# Fitting a nanobody to a MerR family regulator

A protein surface that mixes charged and oily side chains poses an awkward problem: a binder has to cover the oily parts without stranding a charge away from water. The site here, on a MerR family transcriptional regulator from the Terrabacteria group, was such a mixture, spread mainly over helices and loops. All structures and changes in binding came from computation, not experiment.

Target sequence: MATERLDTEPMHVLTPPGSMPPERLYMTGDLRALTGLTRTHMDFYLREGIVQPTLRTESGYLLFDAAELETLRAVLRWREEGIAIREIRGRLGRPAAH

Starting nanobody: QVQLVESGGGLVQPGRSLRLSCAASGYTLSKSVTAWYRQAPGKQRELVASIFVPGEATYADSVKGRFTISRDNGKNTVYLQMNSLKPEDTAVYYCNVPSIRYWGQGTQVTVSS

Predicted complex (target, then binder):
């Protein structure tokens, strides 16, 4: 805690984001529509952990926030520039499992 | 036990500058993406800028050319330099690390005559 902000003072940093204003969330279809990706390429990025969902619903639907949309846009720019997937992982801080 | 603490907000006149800081403890900011968001009263929170692991940055169109995100790895701190401030930049600014879904408490920026 921020801490002049410990329990010796009123607290506002105890748990992450419960009091934050609602943010727009996207489904995979929304991301595809906004970026022009095919289903096949979107599925590849998800399987490879290049794109990661922000949330999963109990029914299994994947939801993504604005930062993940910007991540996807960055990935697409780098791919157009010819940057290899392994280097893209480093730029995102998302190393491969293998 | 991750903490993100924003600072540097204030009241300034249009055309002036501010530098916001997001200091982290319990997490190394250079390991993943860090972002600045802002939220004006009555509006949805919007992404302002992001900095990627090697230091490349992206910006919302409304702030390009005026704002600069940067990182000092030695201080484990990400900055937002805000130049040529306008009344429409008035908002609470939040630091966020998306990979761990951690948010700071926000710092108020008010730009008014």
């Amino acid at each position: 805690m921020a801490t002049e902000r410990l329990d010796t003072e009123p607290m506002h940093v105890l748990t992450p984001p419960g009091s934050m204003p609602p943010e727009r969330l996207y489904m995979t279809g929304d991301l595809r529509a906004l970026t022009g990706l095919t289903r096949t390429h979107m599925d590849f990025y998800l399987r490879e952990g290049i794109v990661q969902p922000t949330l999963r619903t109990e029914s299994g639907y994947l939801l993504f926030d604005a930062a993940e949309l910007e991540t996807l846009r960055a990935v697409l720019r780098w791919r157009e520039e010819g940057i290899a997937i392994r280097e893209i992982r480093g730029r995102l801080g998302r190393p491969a499992a293998h | 036990q991750v903490q993100l603490v924003e600072s540097g907000g204030g009241l300034v006149q249009p055309g002036r500058s501010l530098r916001l800081s997001c200091a982290a403890s319990g997490y190394t900011l250079s390991k993943s993406v860090t972002a600045w968001y802002r939220q004006a009263p009555g509006k949805q929170r919007e992404l302002v800028a992001s900095i990627f692991v090697p230091g490349e940055a992206t910006y919302a169109d409304s702030v390009k050319g005026r704002f600069t995100i940067s990182r000092d790895n030695g201080k484990n701190t990400v900055y937002l330099q805000m130049n040529s401030l306008k009344p429409e930049d008035t908002a609470v600014y939040y630091c966020n690390v998306p990979s761990i879904r951690y948010w700071g408490q926000g710092t108020q920026v008010t730009v008014s005559s």

Residues are numbered sequentially along each chain, not by an antibody scheme. Each step altered the best design so far, called the reference. Substitutions always belong to the nanobody.

## Step 1: V53I+E56D

V53I+E56D underperformed the starting design in silico. In the binder's CDR2, Glu56 had formed a salt bridge with target Arg77 and hydrogen-bonded to target Trp78. The shorter Asp56 paired with target Arg91 instead, and the pose shifted. Ile53 kept valine's backbone hydrogen bond to Arg91 but lost the packing against it.

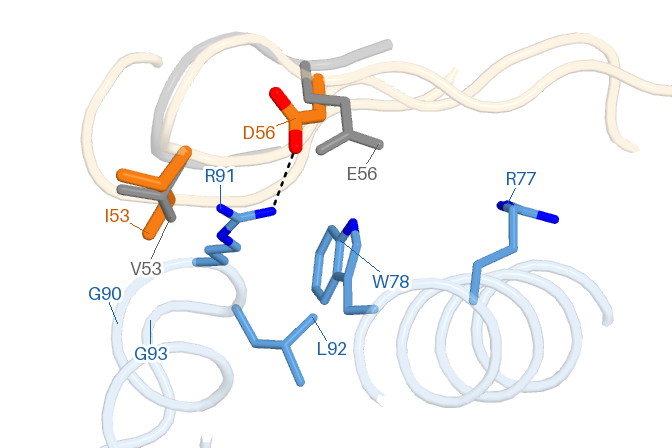
V53I+E56D near target Arg77, Trp78 and Arg91, with old side chains gray, new ones orange and target residues blue. Each close-up shows one of several predicted models, with close polar atoms joined by dashes; the text follows the consensus of the predictions, so the two can differ.

## Step 2: T58S

T58S was computed to be roughly neutral and was not kept. Thr58 in CDR2 had only grazed target Arg77. Serine hydrogen-bonded to target Glu70, perhaps gaining little because water satisfies such groups just as well.

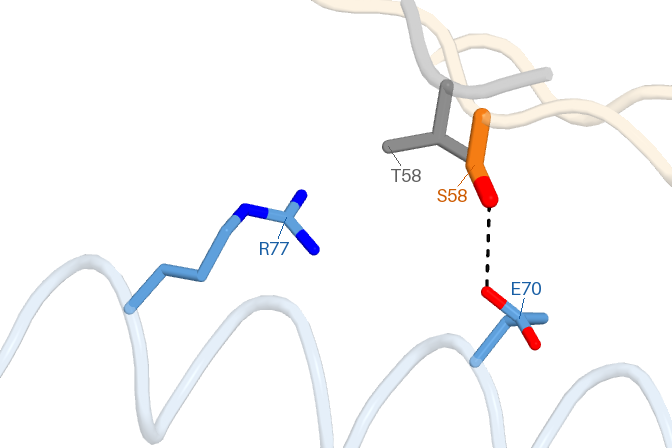
T58S beside target Glu70 and Arg77.

## Step 3: F52K

With F52K, the nanobody was expected to be a far weaker binder. Phe52 in CDR2 had nestled against target Ala74, Trp78 and Leu92, whereas the variant could not be placed reliably. Burying a charge in that hydrophobic patch was probably costly.

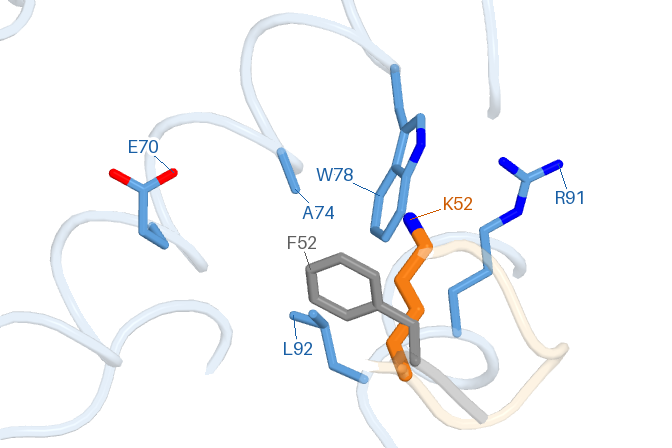
F52K near target Ala74, Trp78 and Leu92, with the variant laid onto the earlier pose.

## Step 4: F52I

F52I was also computed to be strongly unfavorable, with no dependable binding mode. Isoleucine is hydrophobic, so that property alone seemed insufficient. A branched chain probably could not cover the patch as a flat ring did.

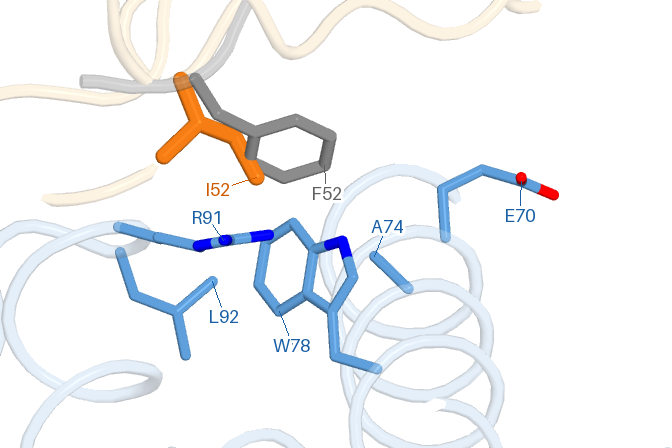
F52I, laid onto the earlier pose, among target Ala74, Trp78 and Leu92.

## Step 5: S32T+F52L

S32T+F52L underperformed badly in silico, and its placement was uncertain. Ser32 in CDR1 had only brushed target Leu92. Losing the binder's Phe52 ring was the likelier cause, though leucine was not tested alone.

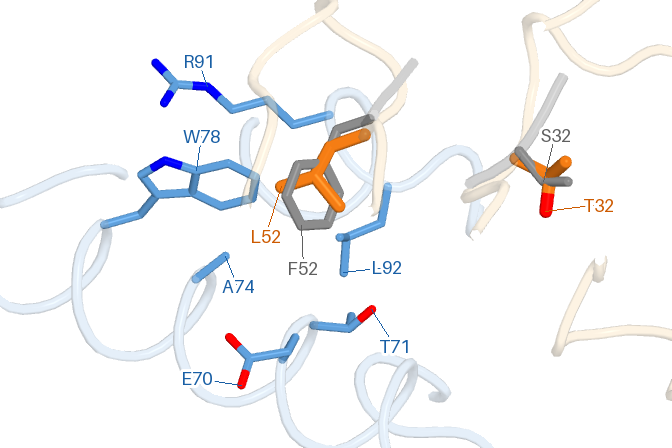
S32T+F52L with target Ala74, Trp78 and Leu92.

## Step 6: T58Q

T58Q was expected to give a stronger binder and became the reference. The longer glutamine hydrogen-bonded to target Arg77, which threonine had hardly reached. The pose shifted too: binder Val33 took over contact with target Leu92 from Phe52, and binder Glu56 let go of target Trp78. The new bond may therefore have been only part of the explanation.

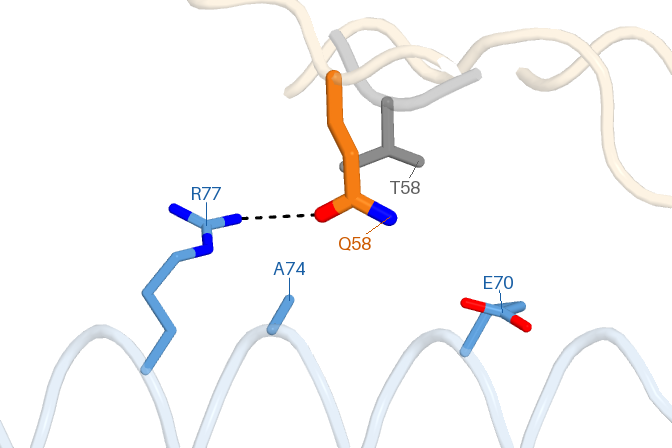
T58Q near target Glu70, Ala74 and Arg77.

## Step 7: V53I

On its own, V53I was computed to be unfavorable. Isoleucine preserved both the backbone bond and the packing with target Arg91, so local contacts did not explain the result. The pose moved, bringing binder Tyr102 against target Gly18 but breaking the hydrogen bond from framework Tyr37 to the backbone of target Ala67.

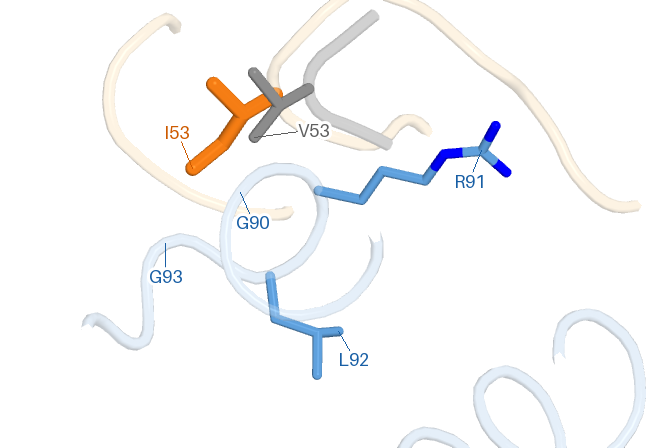
V53I beside target Gly90, Arg91 and Leu92.

## Step 8: S32Q+V53Y+S99F

S32Q+V53Y+S99F was expected to bind far more weakly, and no reliable complex emerged. Binder Val53 had gripped target Arg91, while Ser32 and CDR3's Ser99 had skimmed target Leu92 and its neighbors. Each replacement was larger, so crowding was plausible, but none could be singled out.

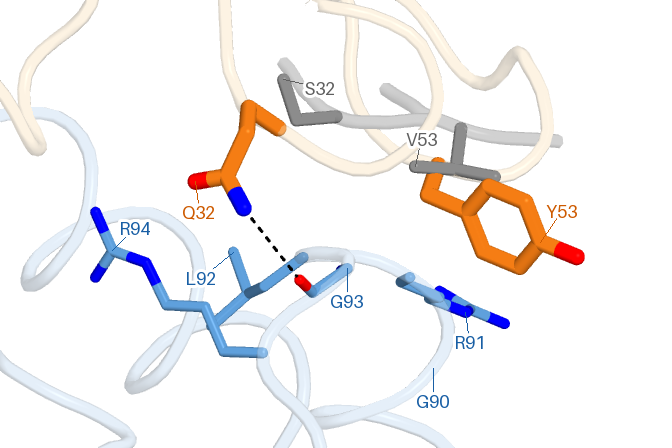
S32Q and V53Y along the target stretch from Gly90 to Arg94.

## Step 9: F52Y+Q58T+P98R

F52Y+Q58T+P98R outperformed the reference in silico and replaced it. In CDR3, Pro98 had simply rested against target Ala67. Arginine kept that contact and added salt bridges to target Asp65 and Glu68, despite the like charge of target Arg94 nearby.

In the shifted pose, binder Tyr52 covered target Ala74, Trp78 and Leu92 and hydrogen-bonded to the Glu70 backbone. Binder Glu56 regained its bond to Trp78, while the restored Thr58 gave up the bond to target Arg77. Charge pairing was an attractive explanation for the gain, but was not isolated.

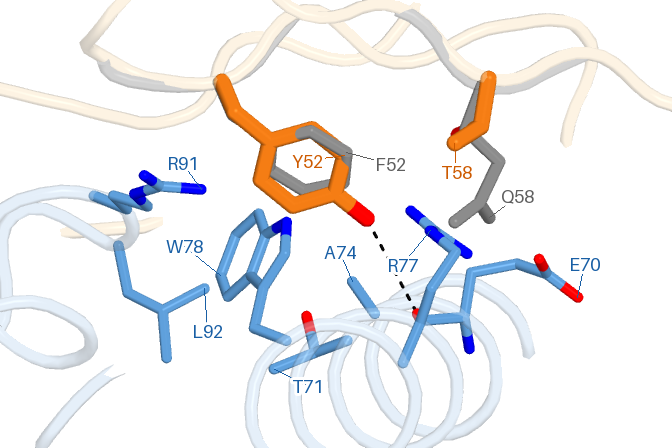
F52Y and Q58T near target Glu70, Arg77 and Trp78, with the old binder laid onto the new pose.

## Step 10: V33Y+Y52L+R101S

V33Y+Y52L+R101S was computed to be highly unfavorable and left the binding mode unresolved. It removed the binder's ring at 52, enlarged the CDR1 residue touching target Leu92, and replaced CDR3's Arg101, which had hydrogen-bonded to the backbone of target Pro53. Any of these could have contributed.

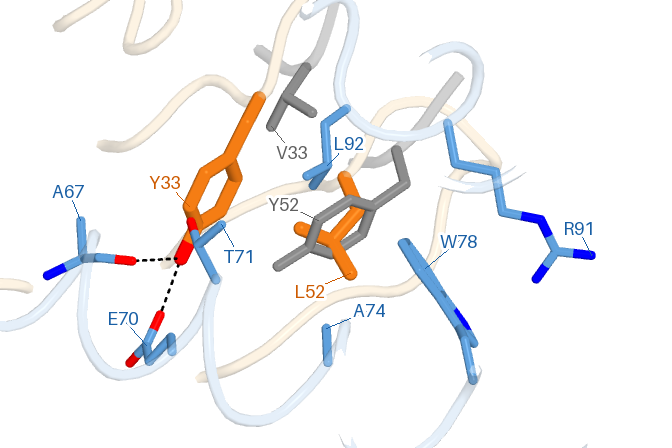
V33Y and Y52L near target Ala74, Trp78 and Leu92.

## Step 11: V33Y+Y52T

V33Y+Y52T was expected to be a weaker binder. Binder Thr52 touched target Trp78 and Arg91 but no longer Ala74 or Leu92. The new Tyr33 lay against Trp78 and Leu92 and made a backbone bond to the latter, perhaps partly replacing the missing ring. However, the pose shifted, costing binder Glu56 its salt bridge and Tyr37 its bond to target Ala67.

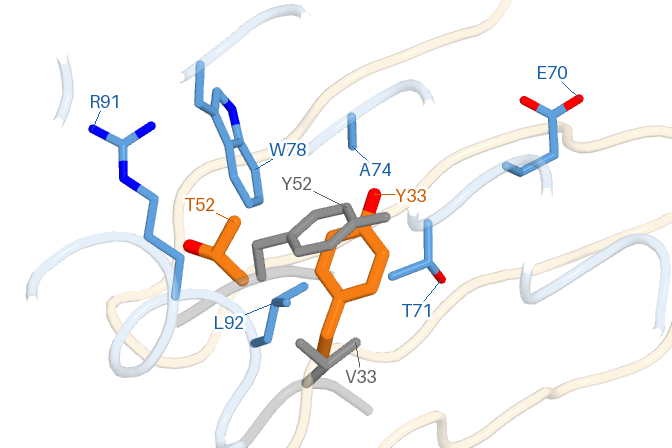
V33Y+Y52T beside target Trp78, Arg91 and Leu92.

## Step 12: Y52F+Y102L

Y52F+Y102L was computed to be favorable and became the reference. Binder Phe52 still covered target Ala74, Trp78 and Leu92, suggesting that tyrosine's bond to Glu70 was dispensable. CDR3 position 102 made no steady contact before or after. The pose shifted, and the contacts offered no clear reason for the gain.

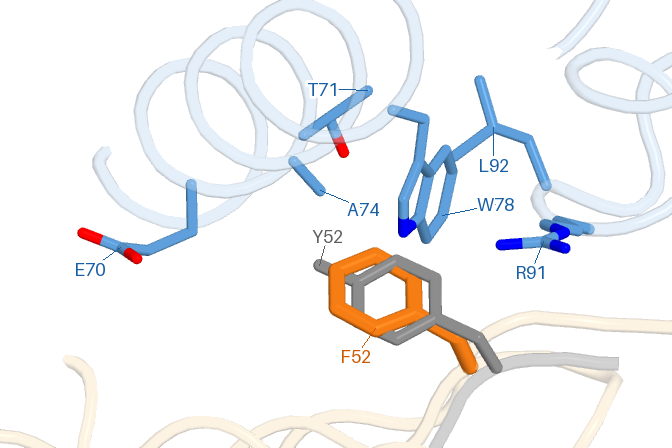
Y52F among target Glu70, Ala74, Trp78 and Leu92.

## Step 13: F52M+R101I

F52M+R101I underperformed by a wide margin in silico. Of the hydrophobic patch, the flexible Met52 reached only target Trp78. Isoleucine could not reproduce binder Arg101's hydrogen bonds to the backbone of target Pro53 and Thr54, and merely grazed target Val13. Framework Trp103 also lost contact with target Met20.

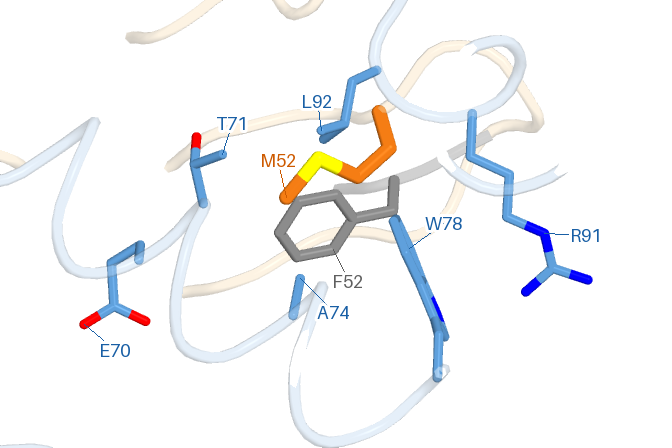
F52M near target Ala74, Trp78 and Leu92.

## Step 14: P54K+T58V+R98M

A much weaker binder was expected from P54K+T58V+R98M. Binder Met98 still touched target Ala67 but could not form salt bridges with Asp65 and Glu68. In CDR2, Lys54 kept proline's contact with target Arg91 and paired with target Glu87, though the shifted pose also put binder Glu56 near that acid. Val58 remained peripheral, and several framework contacts disappeared.

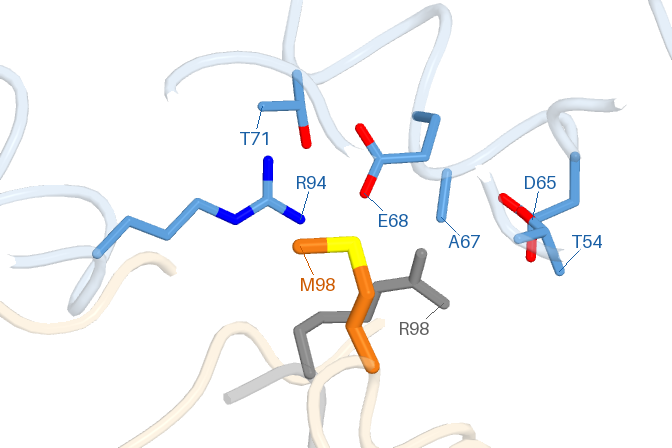
R98M beside target Asp65, Ala67 and Glu68.

## Step 15: R98Y+S99G

R98Y+S99G was computed to be very unfavorable. Binder Tyr98 likewise kept the contact with target Ala67 without the salt bridges, and glycine dropped Ser99's hydrogen bond to the target Gly93 backbone. The pose moved and framework packing thinned, as though CDR3's polar contacts had helped position the whole nanobody.

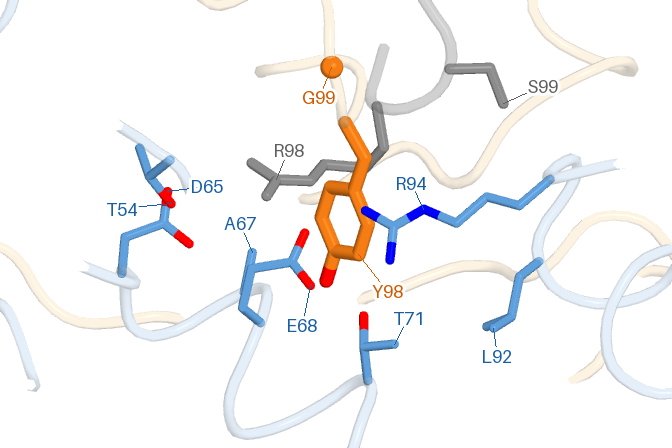
R98Y+S99G near target Asp65, Glu68 and Arg94.

## Step 16: P54W+R98Y

P54W+R98Y fell far below the reference in silico, with no trustworthy placement. The binder again lacked the charge facing target Asp65 and Glu68, and a bulky tryptophan may have fitted poorly where proline had met target Arg91.

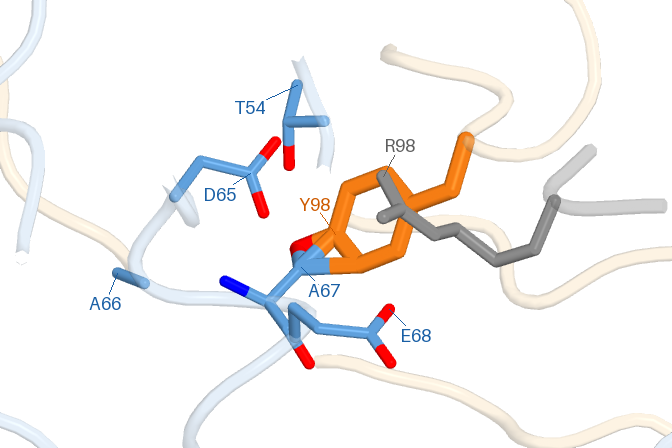
R98Y beside target Asp65, Ala67 and Glu68.

## Step 17: F52Y+T58I

F52Y+T58I was expected to weaken binding despite adding contacts. Binder Tyr52 kept the hydrophobic patch, touched target Thr71 and bonded to the target Glu70 backbone, while Ile58 leaned against Glu70. Shielding that acid with an oily side chain may have carried a cost, but the substitutions were not separated.

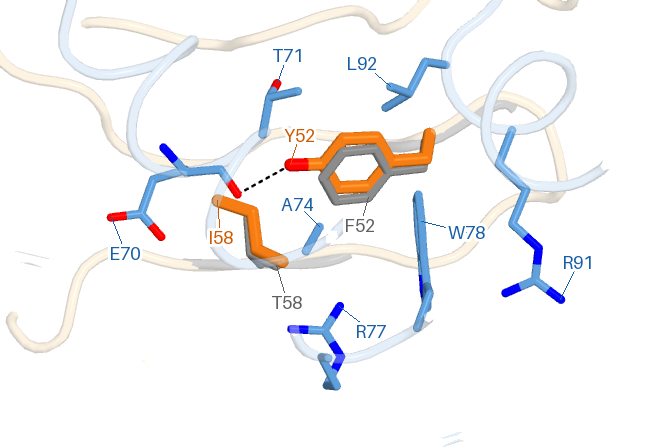
F52Y+T58I near target Glu70, Thr71 and Arg77.

## Step 18: V33P

V33P was computed to be unfavorable. Proline touched target Leu92 as valine had, and binder Phe52 gained a contact with target Thr71, so the interface gave no explanation. Proline lacks a backbone NH and restricts the chain, which may have strained the end of CDR1.

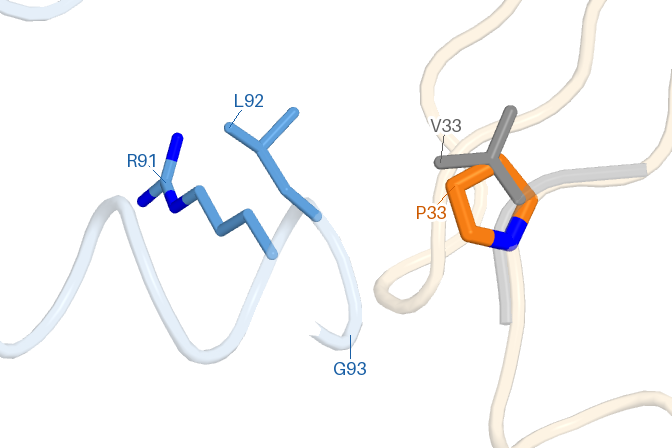
V33P beside target Arg91, Leu92 and Gly93.

## Step 19: V33P+F52Y+T58D

V33P+F52Y+T58D underperformed in silico. Binder Asp58 formed a salt bridge with target Arg77, and Pro33 stayed against target Leu92. In the shifted pose, however, binder Tyr52 left Ala74 and Leu92, touching only Trp78 and Arg91, and Tyr37 lost its bond to target Ala67. The new charge pairing evidently did not offset the other changes.

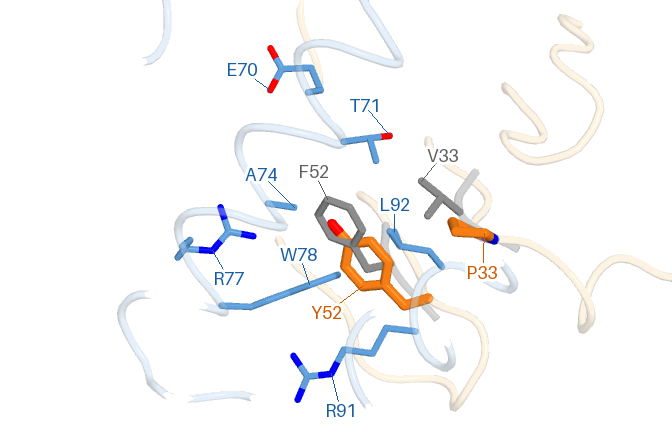
V33P and F52Y near target Trp78, Arg91 and Leu92.

## What this target wants

The best design came from step 12 and was expected to be a far stronger binder than the start. Positions 52 and 58 had returned to their original residues, leaving only P98R+Y102L.

Final nanobody: QVQLVESGGGLVQPGRSLRLSCAASGYTLSKSVTAWYRQAPGKQRELVASIFVPGEATYADSVKGRFTISRDNGKNTVYLQMNSLKPEDTAVYYCNVRSIRLWGQGTQVTVSS

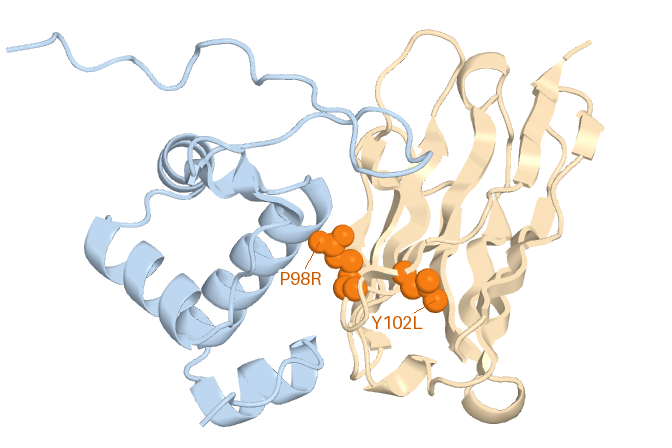
The final complex, with the target pale blue, the binder pale orange and side chains that differ from the start as orange spheres.

The predictions favored an aromatic ring at binder position 52, covering target Ala74, Trp78 and Leu92. Phenylalanine and tyrosine both appeared in improved designs, while every nonaromatic replacement came in a poorer one. They also favored arginine at 98, facing target Asp65 and Glu68, although it was never changed alone.

Around these, the best model kept binder Val33 against target Leu92, Val53 and Pro54 against Arg91, and Glu56 reaching Arg77 and Trp78. The binder's polar Ser99 and Arg101 bonded to target backbone. Position 58 tolerated serine and benefited from glutamine in the starting background. The framework mattered in the model too: binder Tyr37 and Leu47 met the target around Ala67, while Arg45 lay along the loop from Met20 to Glu23.

The predictions argued against losing the ring at 52 or the charge at 98, enlarging Val53, and putting proline at 33. They also gave little reward for a new hydrogen bond or salt bridge when established contacts with the hydrophobic patch or the acidic pair were lost along the way.